# A minibinder against an Actinomycetes isochorismatase-like protein

The starting design is a 73-residue minibinder that lays its first helix, and the loop just before it, against an isochorismatase-like domain-containing protein from Actinomycetes.

Target: MELDPRTTATVAVHCQGDIVGPAGAFADFFHQQIVERNVLAQVGAVNDAVRGAGGTVVYTRVAWKPDFSDLEANSPLLQIVAQSGCLKEGSELADIVDALAPRSNDLVVTHQRIGGFADSELDATLRSKGISTLIFTGVATNASVEGTARVASDLGYRVIVVADACSAATAEAHEASINSLSLFAEIATVADIQAALHVPVGESA

Starting binder: SRRIEVDDEWRNSFEFFLPMIQARRAAREFGLKEIYRMTGKELAEALVRLMEEEGLTAEEAGERLIELVKRRQ

Computed backbone of the complex, before any changes:
Amino acid sequence: MELDPRTTATVAVHCQGDIVGPAGAFADFFHQQIVERNVLAQVGAVNDAVRGAGGTVVYTRVAWKPDFSDLEANSPLLQIVAQSGCLKEGSELADIVDALAPRSNDLVVTHQRIGGFADSELDATLRSKGISTLIFTGVATNASVEGTARVASDLGYRVIVVADACSAATAEAHEASINSLSLFAEIATVADIQAALHVPVGESA
Amino acid sequence: SRRIEVDDEWRNSFEFFLPMIQARRAAREFGLKEIYRMTGKELAEALVRLMEEEGLTAEEAGERLIELVKRRQ
Repeated sequence: MELDPRTTATVAVHCQGDIVGPAGAFADFFHQQIVERNVLAQVGAVNDAVRGAGGTVVYTRVAWKPDFSDLEANSPLLQIVAQSGCLKEGSELADIVDALAPRSNDLVVTHQRIGGFADSELDATLRSKGISTLIFTGVATNASVEGTARVASDLGYRVIVVADACSAATAEAHEASINSLSLFAEIATVADIQAALHVPVGESA
Repeated sequence: SRRIEVDDEWRNSFEFFLPMIQARRAAREFGLKEIYRMTGKELAEALVRLMEEEGLTAEEAGERLIELVKRRQ
């Protein structure tokens, strides 16, 4: 595959303590697959490859006011959040995990839905940087990753999903989501991304 | 013989999300050692057992488990 880093962003979805951390509210559901698939290291490898090639690194982060006044619990998943009291702005577990800490030039887009585009600055931010290709990583494959990737496709982005840098609650849920996403996105591995972002030989200072 | 479902199916079922999250929260708040020492699988199995034996929903089983463990401690 070919990638132009000037028009490419990676979007790391919901790598927050409550979702991907061992002490998070969702740990019983997501943490086993994250460990087994080494997802945080794989996300980090994609971020490093994109950043090193001069591309854009974006994190989507879901968080609500501590009183949940900005939470519209219109779905079963958001009703669970409202009742569990997780992902509150200002709490440590609402932050991106230390293993994936954003760097000074990285972008963090905070939103209040399941997918990262709805009622957020994500599309405007990406367009302002001339981005036309999005590389998705993160958790969960069949929820926030899939939902954000499908909207990205409808918005006209070239969409790539890095299957070995995503996980769901089970391998089965993950694979079903990847199969569905293959209708709308190129399915890649971390190795594919690293190879595609290799600089040409002879471009030295 | 009666069998309790013990595979990973509970991880994909929304009915287990809230009662398990709330059980963990209660364990931290009230020092419920029996619950916070359980693996996720053990906690799901405990809920399924209560659902089957007492005819409860997963949410009701979560509340019931918290009540039972509180009384033992």

Binder W10, R11, F17 and M20 gather around target F29, while L18 and I21 cover neighboring surface. Binder R24 forms a salt bridge with target D28, and N12 and R25 add hydrogen bonds.

Every structure and outcome here is computed, so the verdicts reflect modelled interfaces and no binding experiment. Each round mutates the template, meaning the best design so far, and is compared with it. Mutations always refer to the binder.

## The middle of helix 1

Round 1 is I21Y/R24H. I21 sits against target A25, F26 and S84, and R24 pairs with target D28. Predicted affinity falls sharply, and the model cannot place the binder reliably. Tyrosine may be too bulky, and a shorter, mostly uncharged histidine is a poor substitute in a salt bridge, but either could be responsible.

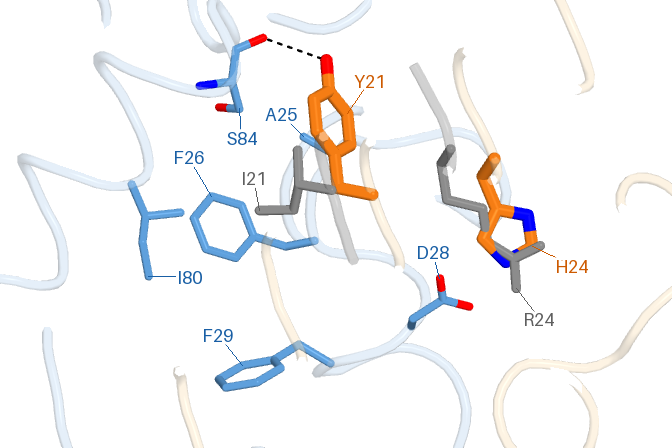
I21Y/R24H near target A25, F26, D28 and S84, with old side chains gray, new ones orange and target residues blue. In every panel, a dashed line is a polar contact in that particular model; some don't hold up in repeat predictions, and the text doesn't count them.

Round 2, I21F/Q22L/L43G, changes I21 again, along with Q22, which grazes target Q83, and L43 of helix 3, which grazes target D28. The set is predicted to be strongly deleterious, and no dependable binding mode emerges. A ring may crowd position 21, or glycine may destabilize helix 3.

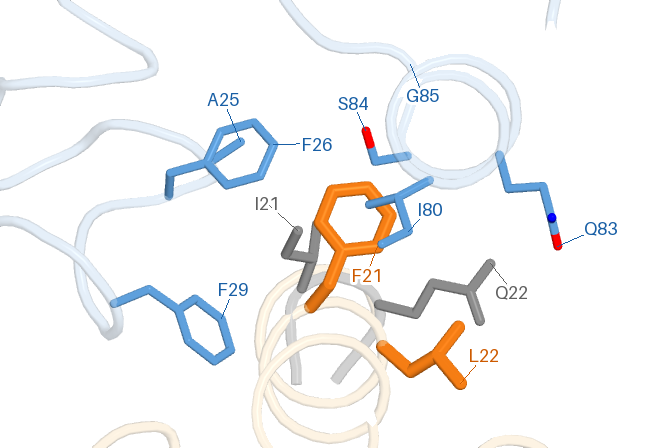
I21F/Q22L, laid onto the template's pose, near target A25, F26, Q83 and S84.

Round 3 makes the single mutation M20Q, where methionine rests on target D28 and F29. Predicted binding is much weaker, and the binder's placement becomes uncertain. Glutamine is similar in length, so the likely problem is a polar amide where the phenyl ring of F29 favors a greasy partner.

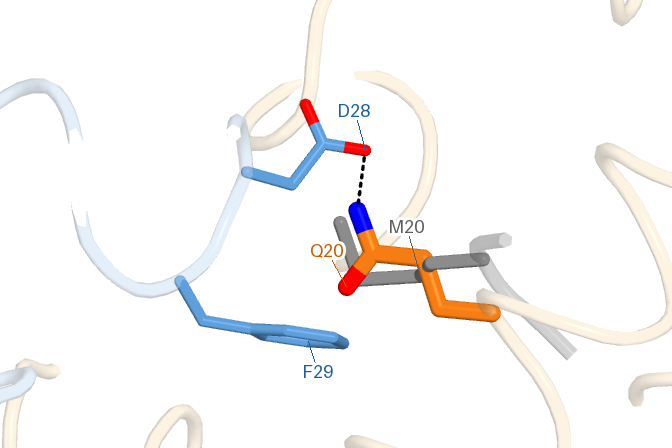
M20Q beside target D28 and F29.

In round 4, F16K/F17L/I21T, the outgoing F16 brushes target F29, F17 contacts target F26, F29 and I80, and I21 meets target A25, F26 and S84. This is predicted to weaken binding greatly, leaving no trustworthy complex to inspect. Together the mutations make the face less aromatic and more polar, which plausibly suits this hydrophobic patch poorly.

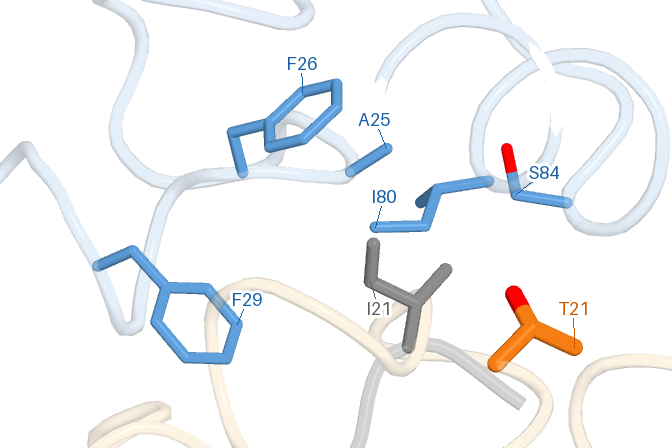
I21T, laid onto the template's pose, near target A25, F26 and S84.

Round 5 takes Q22L by itself, replacing the glutamine at the fringe of target Q83. Predicted affinity rises, and this becomes the template. L22 lightly touches target Q83 and S84, which hardly explains the gain, though leucine's liking for helices may contribute. The loss in round 2 therefore probably came from its other mutations.

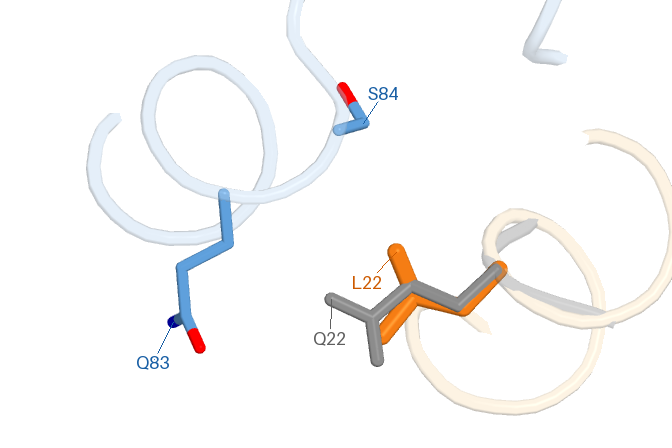
Q22L beside target Q83 and S84.

## Helix 1 and the loop leading into it

Round 6 is F16L/F17M. In the current template, F16 leans on target F29, and F17 still lies among target F26, F29 and I80. The pair is predicted to be beneficial, and both are carried forward. L16 only skims F29, M17 keeps the old ring's partners, and binder L18 now reaches target I80. Flexible methionine may let the helix settle more closely, although the credit could belong to either mutation.

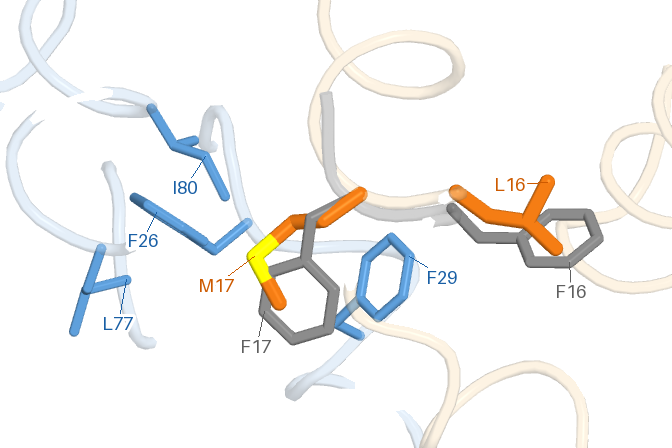
F16L/F17M with target F26, F29, L77 and I80.

Round 7 combines E9N/N12G/R25Q. E9 has no lasting target contact, N12 hydrogen-bonds to target T170, and R25 to the backbone of target S84. Predicted binding is stronger, so all three join the template. N9 stays out of the interface, G12 keeps only a faint touch on T170, and Q25 preserves the backbone bond. The contacts don't explain the gain, but glycine might ease a turn in the loop.

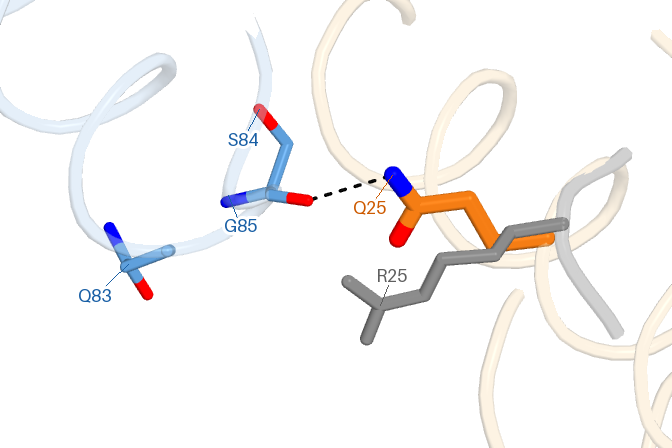
R25Q near target Q83, S84 and G85.

Round 8, L18M, replaces the leucine lying against target I80 and Q83. It is predicted to be harmful, and leucine stays. M18 keeps both partners and adds target Q79, while binder L22 presses closer to Q83 and binder F14 loses touch with target L77. The longer chain may shift the helix slightly, so reaching an extra residue need not mean a better fit.

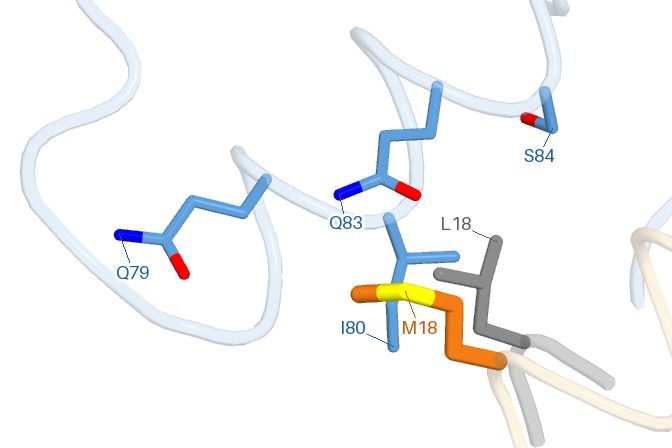
L18M with target Q79, I80, Q83 and S84.

## Around target D28, and helices 2 and 3

Round 9 is L43Y, at the helix 3 leucine that just reaches target D28. Predicted affinity drops steeply. Y43 makes no consistent target contact, but losing so faint a touch seems too little to explain this. Perhaps leucine supports the binder's own helix packing, which a large ring would disturb.

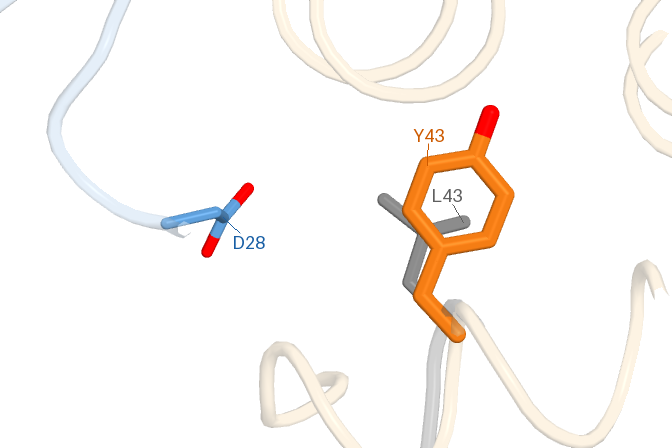
L43Y with target D28.

Round 10, M20P/R24L, changes the methionine on target D28 and F29 and the arginine paired with D28. It is predicted to be highly deleterious, with no reliable docking arrangement. Both mutations are suspects: proline interrupts a helix's backbone hydrogen bonds, and leucine cannot form a salt bridge.

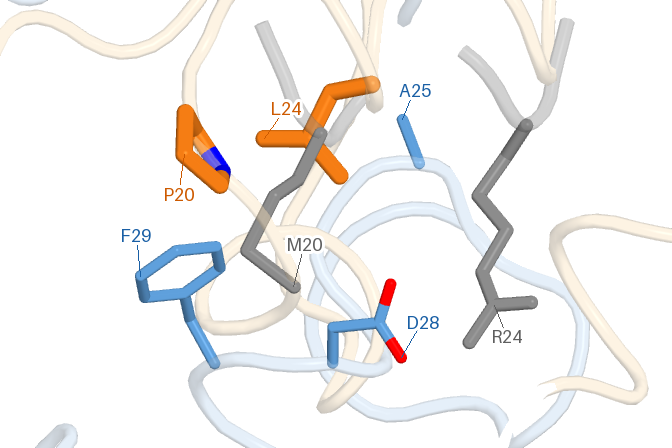
M20P/R24L, laid onto the template's pose, near target A25, D28 and F29.

Round 11 reverses a charge in helix 2 with R37E, where the arginine has no persistent target partner. The mutation is predicted to be neutral, and the template is unchanged. E37 also stays clear of the target, which probably explains why its charge matters so little.

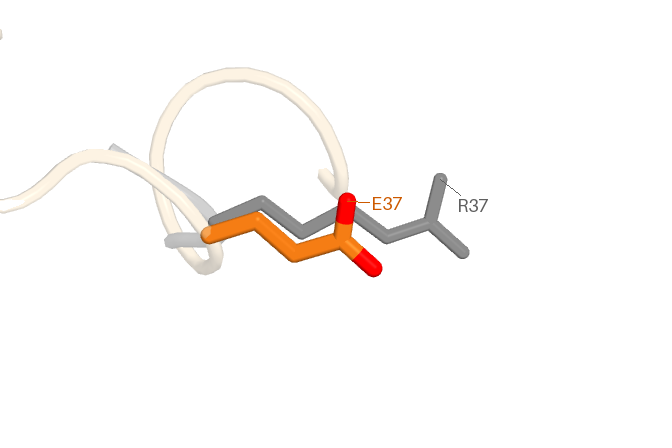
R37E, with no target residue close enough to be drawn.

## The face spanning target F29 and I80

Round 12 is R11P/M17I. R11 now hydrogen-bonds to the backbone of target D28 and lies along target F29, Q32 and A169, while M17 contacts target F26, F29 and I80. Predicted binding is far weaker. P11 retains only F29, I17 keeps methionine's partners, and binder F14 comes away from target L77. The lost arginine contacts could matter, as could isoleucine's branch next to the backbone, which fits helices less comfortably.

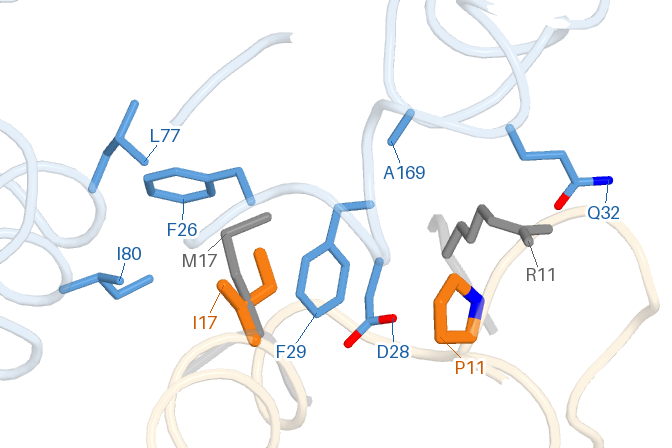
R11P/M17I with target F26, D28, F29, Q32, I80 and A169.

Round 13, L18Y/R24H, alters the leucine on target I80 and Q83 and the salt bridge to target D28. The pair is predicted to weaken binding substantially. Y18 has the same neighbors as leucine, and H24 makes a hydrogen bond to D28 in place of the salt bridge. Weaker charge pairing is a plausible cause, though tyrosine's bulk may share the blame.

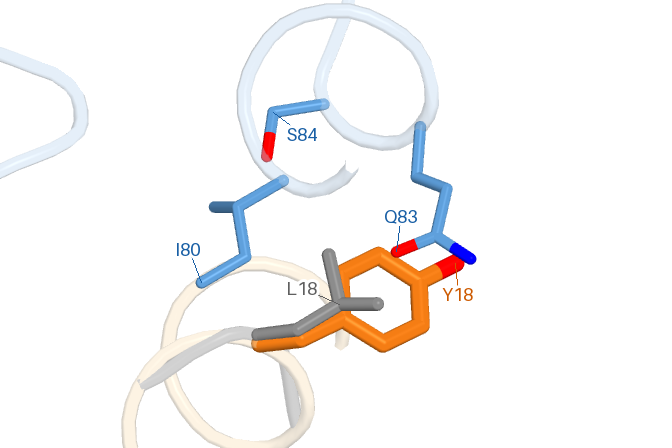
L18Y beside target I80, Q83 and S84.

Round 14 is W10F/F14I. W10 covers target D28 and F29, and F14 spans target P76, L77 and I80. The pair is predicted to be harmless but no improvement, so the template stands. F10 keeps only F29, and I14 only I80. Those hydrophobic contacts may be the ones that count, and losing L77 looks like a weak explanation for rounds 8 and 12.

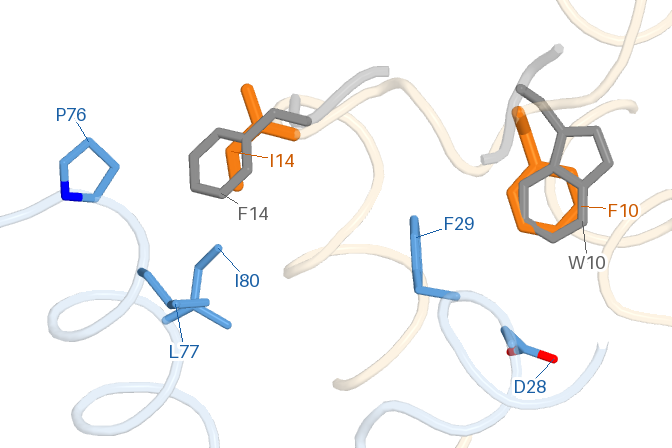
W10F/F14I with target D28, F29, P76, L77 and I80.

Round 15, M20S/I21H, replaces the methionine on target D28 and F29 and the isoleucine now resting on target A25 and F26. Predicted affinity falls a long way, and the model finds no convincing placement. Serine is small and polar, so this fits the inference from M20Q, although histidine's separate effect is unknown.

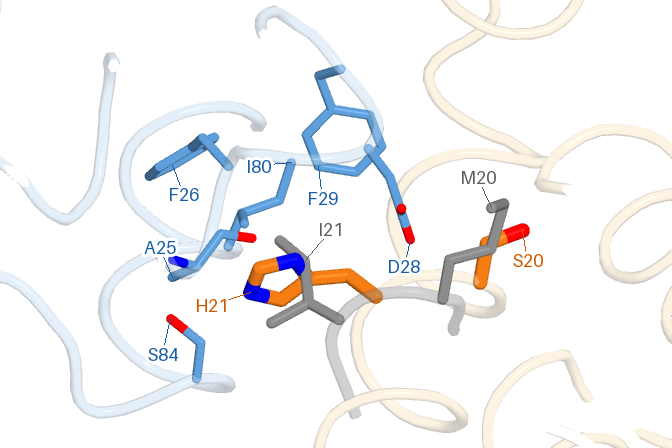
M20S/I21H near target A25, F26, D28 and F29.

Round 16 is R11P/F14I/E52D. R11 contacts target D28, F29, Q32 and A169, F14 contacts target P76, L77 and I80, and E52 in helix 3 has no regular partner on the target. Predicted binding is about the same, and none of these is kept. P11 nestles against target F29, A169 and T170, I14 holds I80, and D52 stays away. Proline can evidently be accommodated at 11, which points to M17I, or its pairing with proline, as the trouble in round 12.

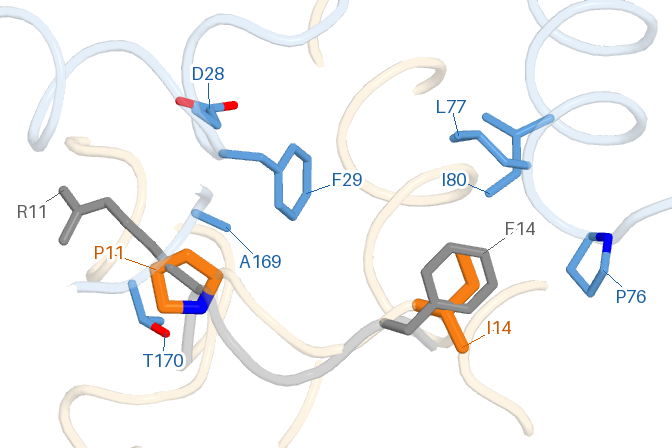
R11P/F14I with target F29, P76, L77, I80, A169 and T170.

Round 17, M17V/R24E/L43I, changes the methionine among target F26, F29 and I80, the arginine paired with target D28, and the leucine skimming D28. The combination is predicted to be severely deleterious, and the binding mode is unresolved. Glutamate would be expected to repel D28, and valine and isoleucine both branch next to the helix backbone, but their effects cannot be separated.

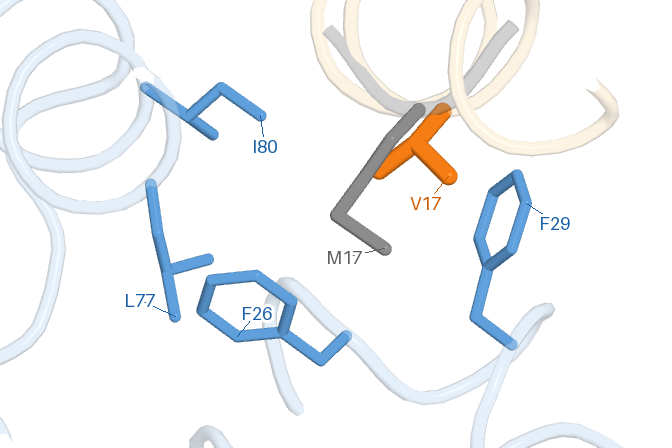
M17V, laid onto the template's pose, near target F26, F29, L77 and I80.

## What the target wants

The best design is the round 7 template, carrying E9N/N12G/F16L/F17M/Q22L/R25Q. Its modelled interface is confident, and its predicted binding is much stronger than the starting design's.

Final binder: SRRIEVDDNWRGSFELMLPMILARQAAREFGLKEIYRMTGKELAEALVRLMEEEGLTAEEAGERLIELVKRRQ

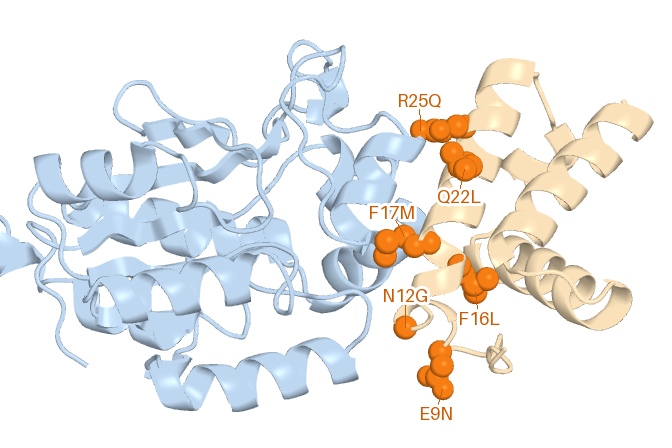
The final complex, with the target pale blue, the binder pale orange and side chains that differ from the start as orange spheres.

The predictions favor a hydrophobic helix face over target F26, F29 and I80, carried by binder M17, L18, M20 and I21. The clearest preferences, from single mutations, are methionine over glutamine at 20, leucine over methionine at 18, and leucine over glutamine at peripheral position 22. Methionine at 17 and isoleucine at 21 are also favored, though their alternatives were only tried in combinations.

At the polar edge, the predictions favor keeping R24 opposite target D28, since every variant lacking it fares much worse, albeit always with other mutations. Position 25 can reach the backbone of target S84 with either glutamine or arginine. Binder W10, R11 and F14 extend the interface but accept some nonpolar replacements, and position 37 tolerates a charge reversal.

The changes to avoid, on these predictions, are polar residues or proline at 20 and tyrosine at 43. More tentatively, they include rings or threonine at 21, isoleucine or valine at 17, and any loss of the positive charge facing target D28.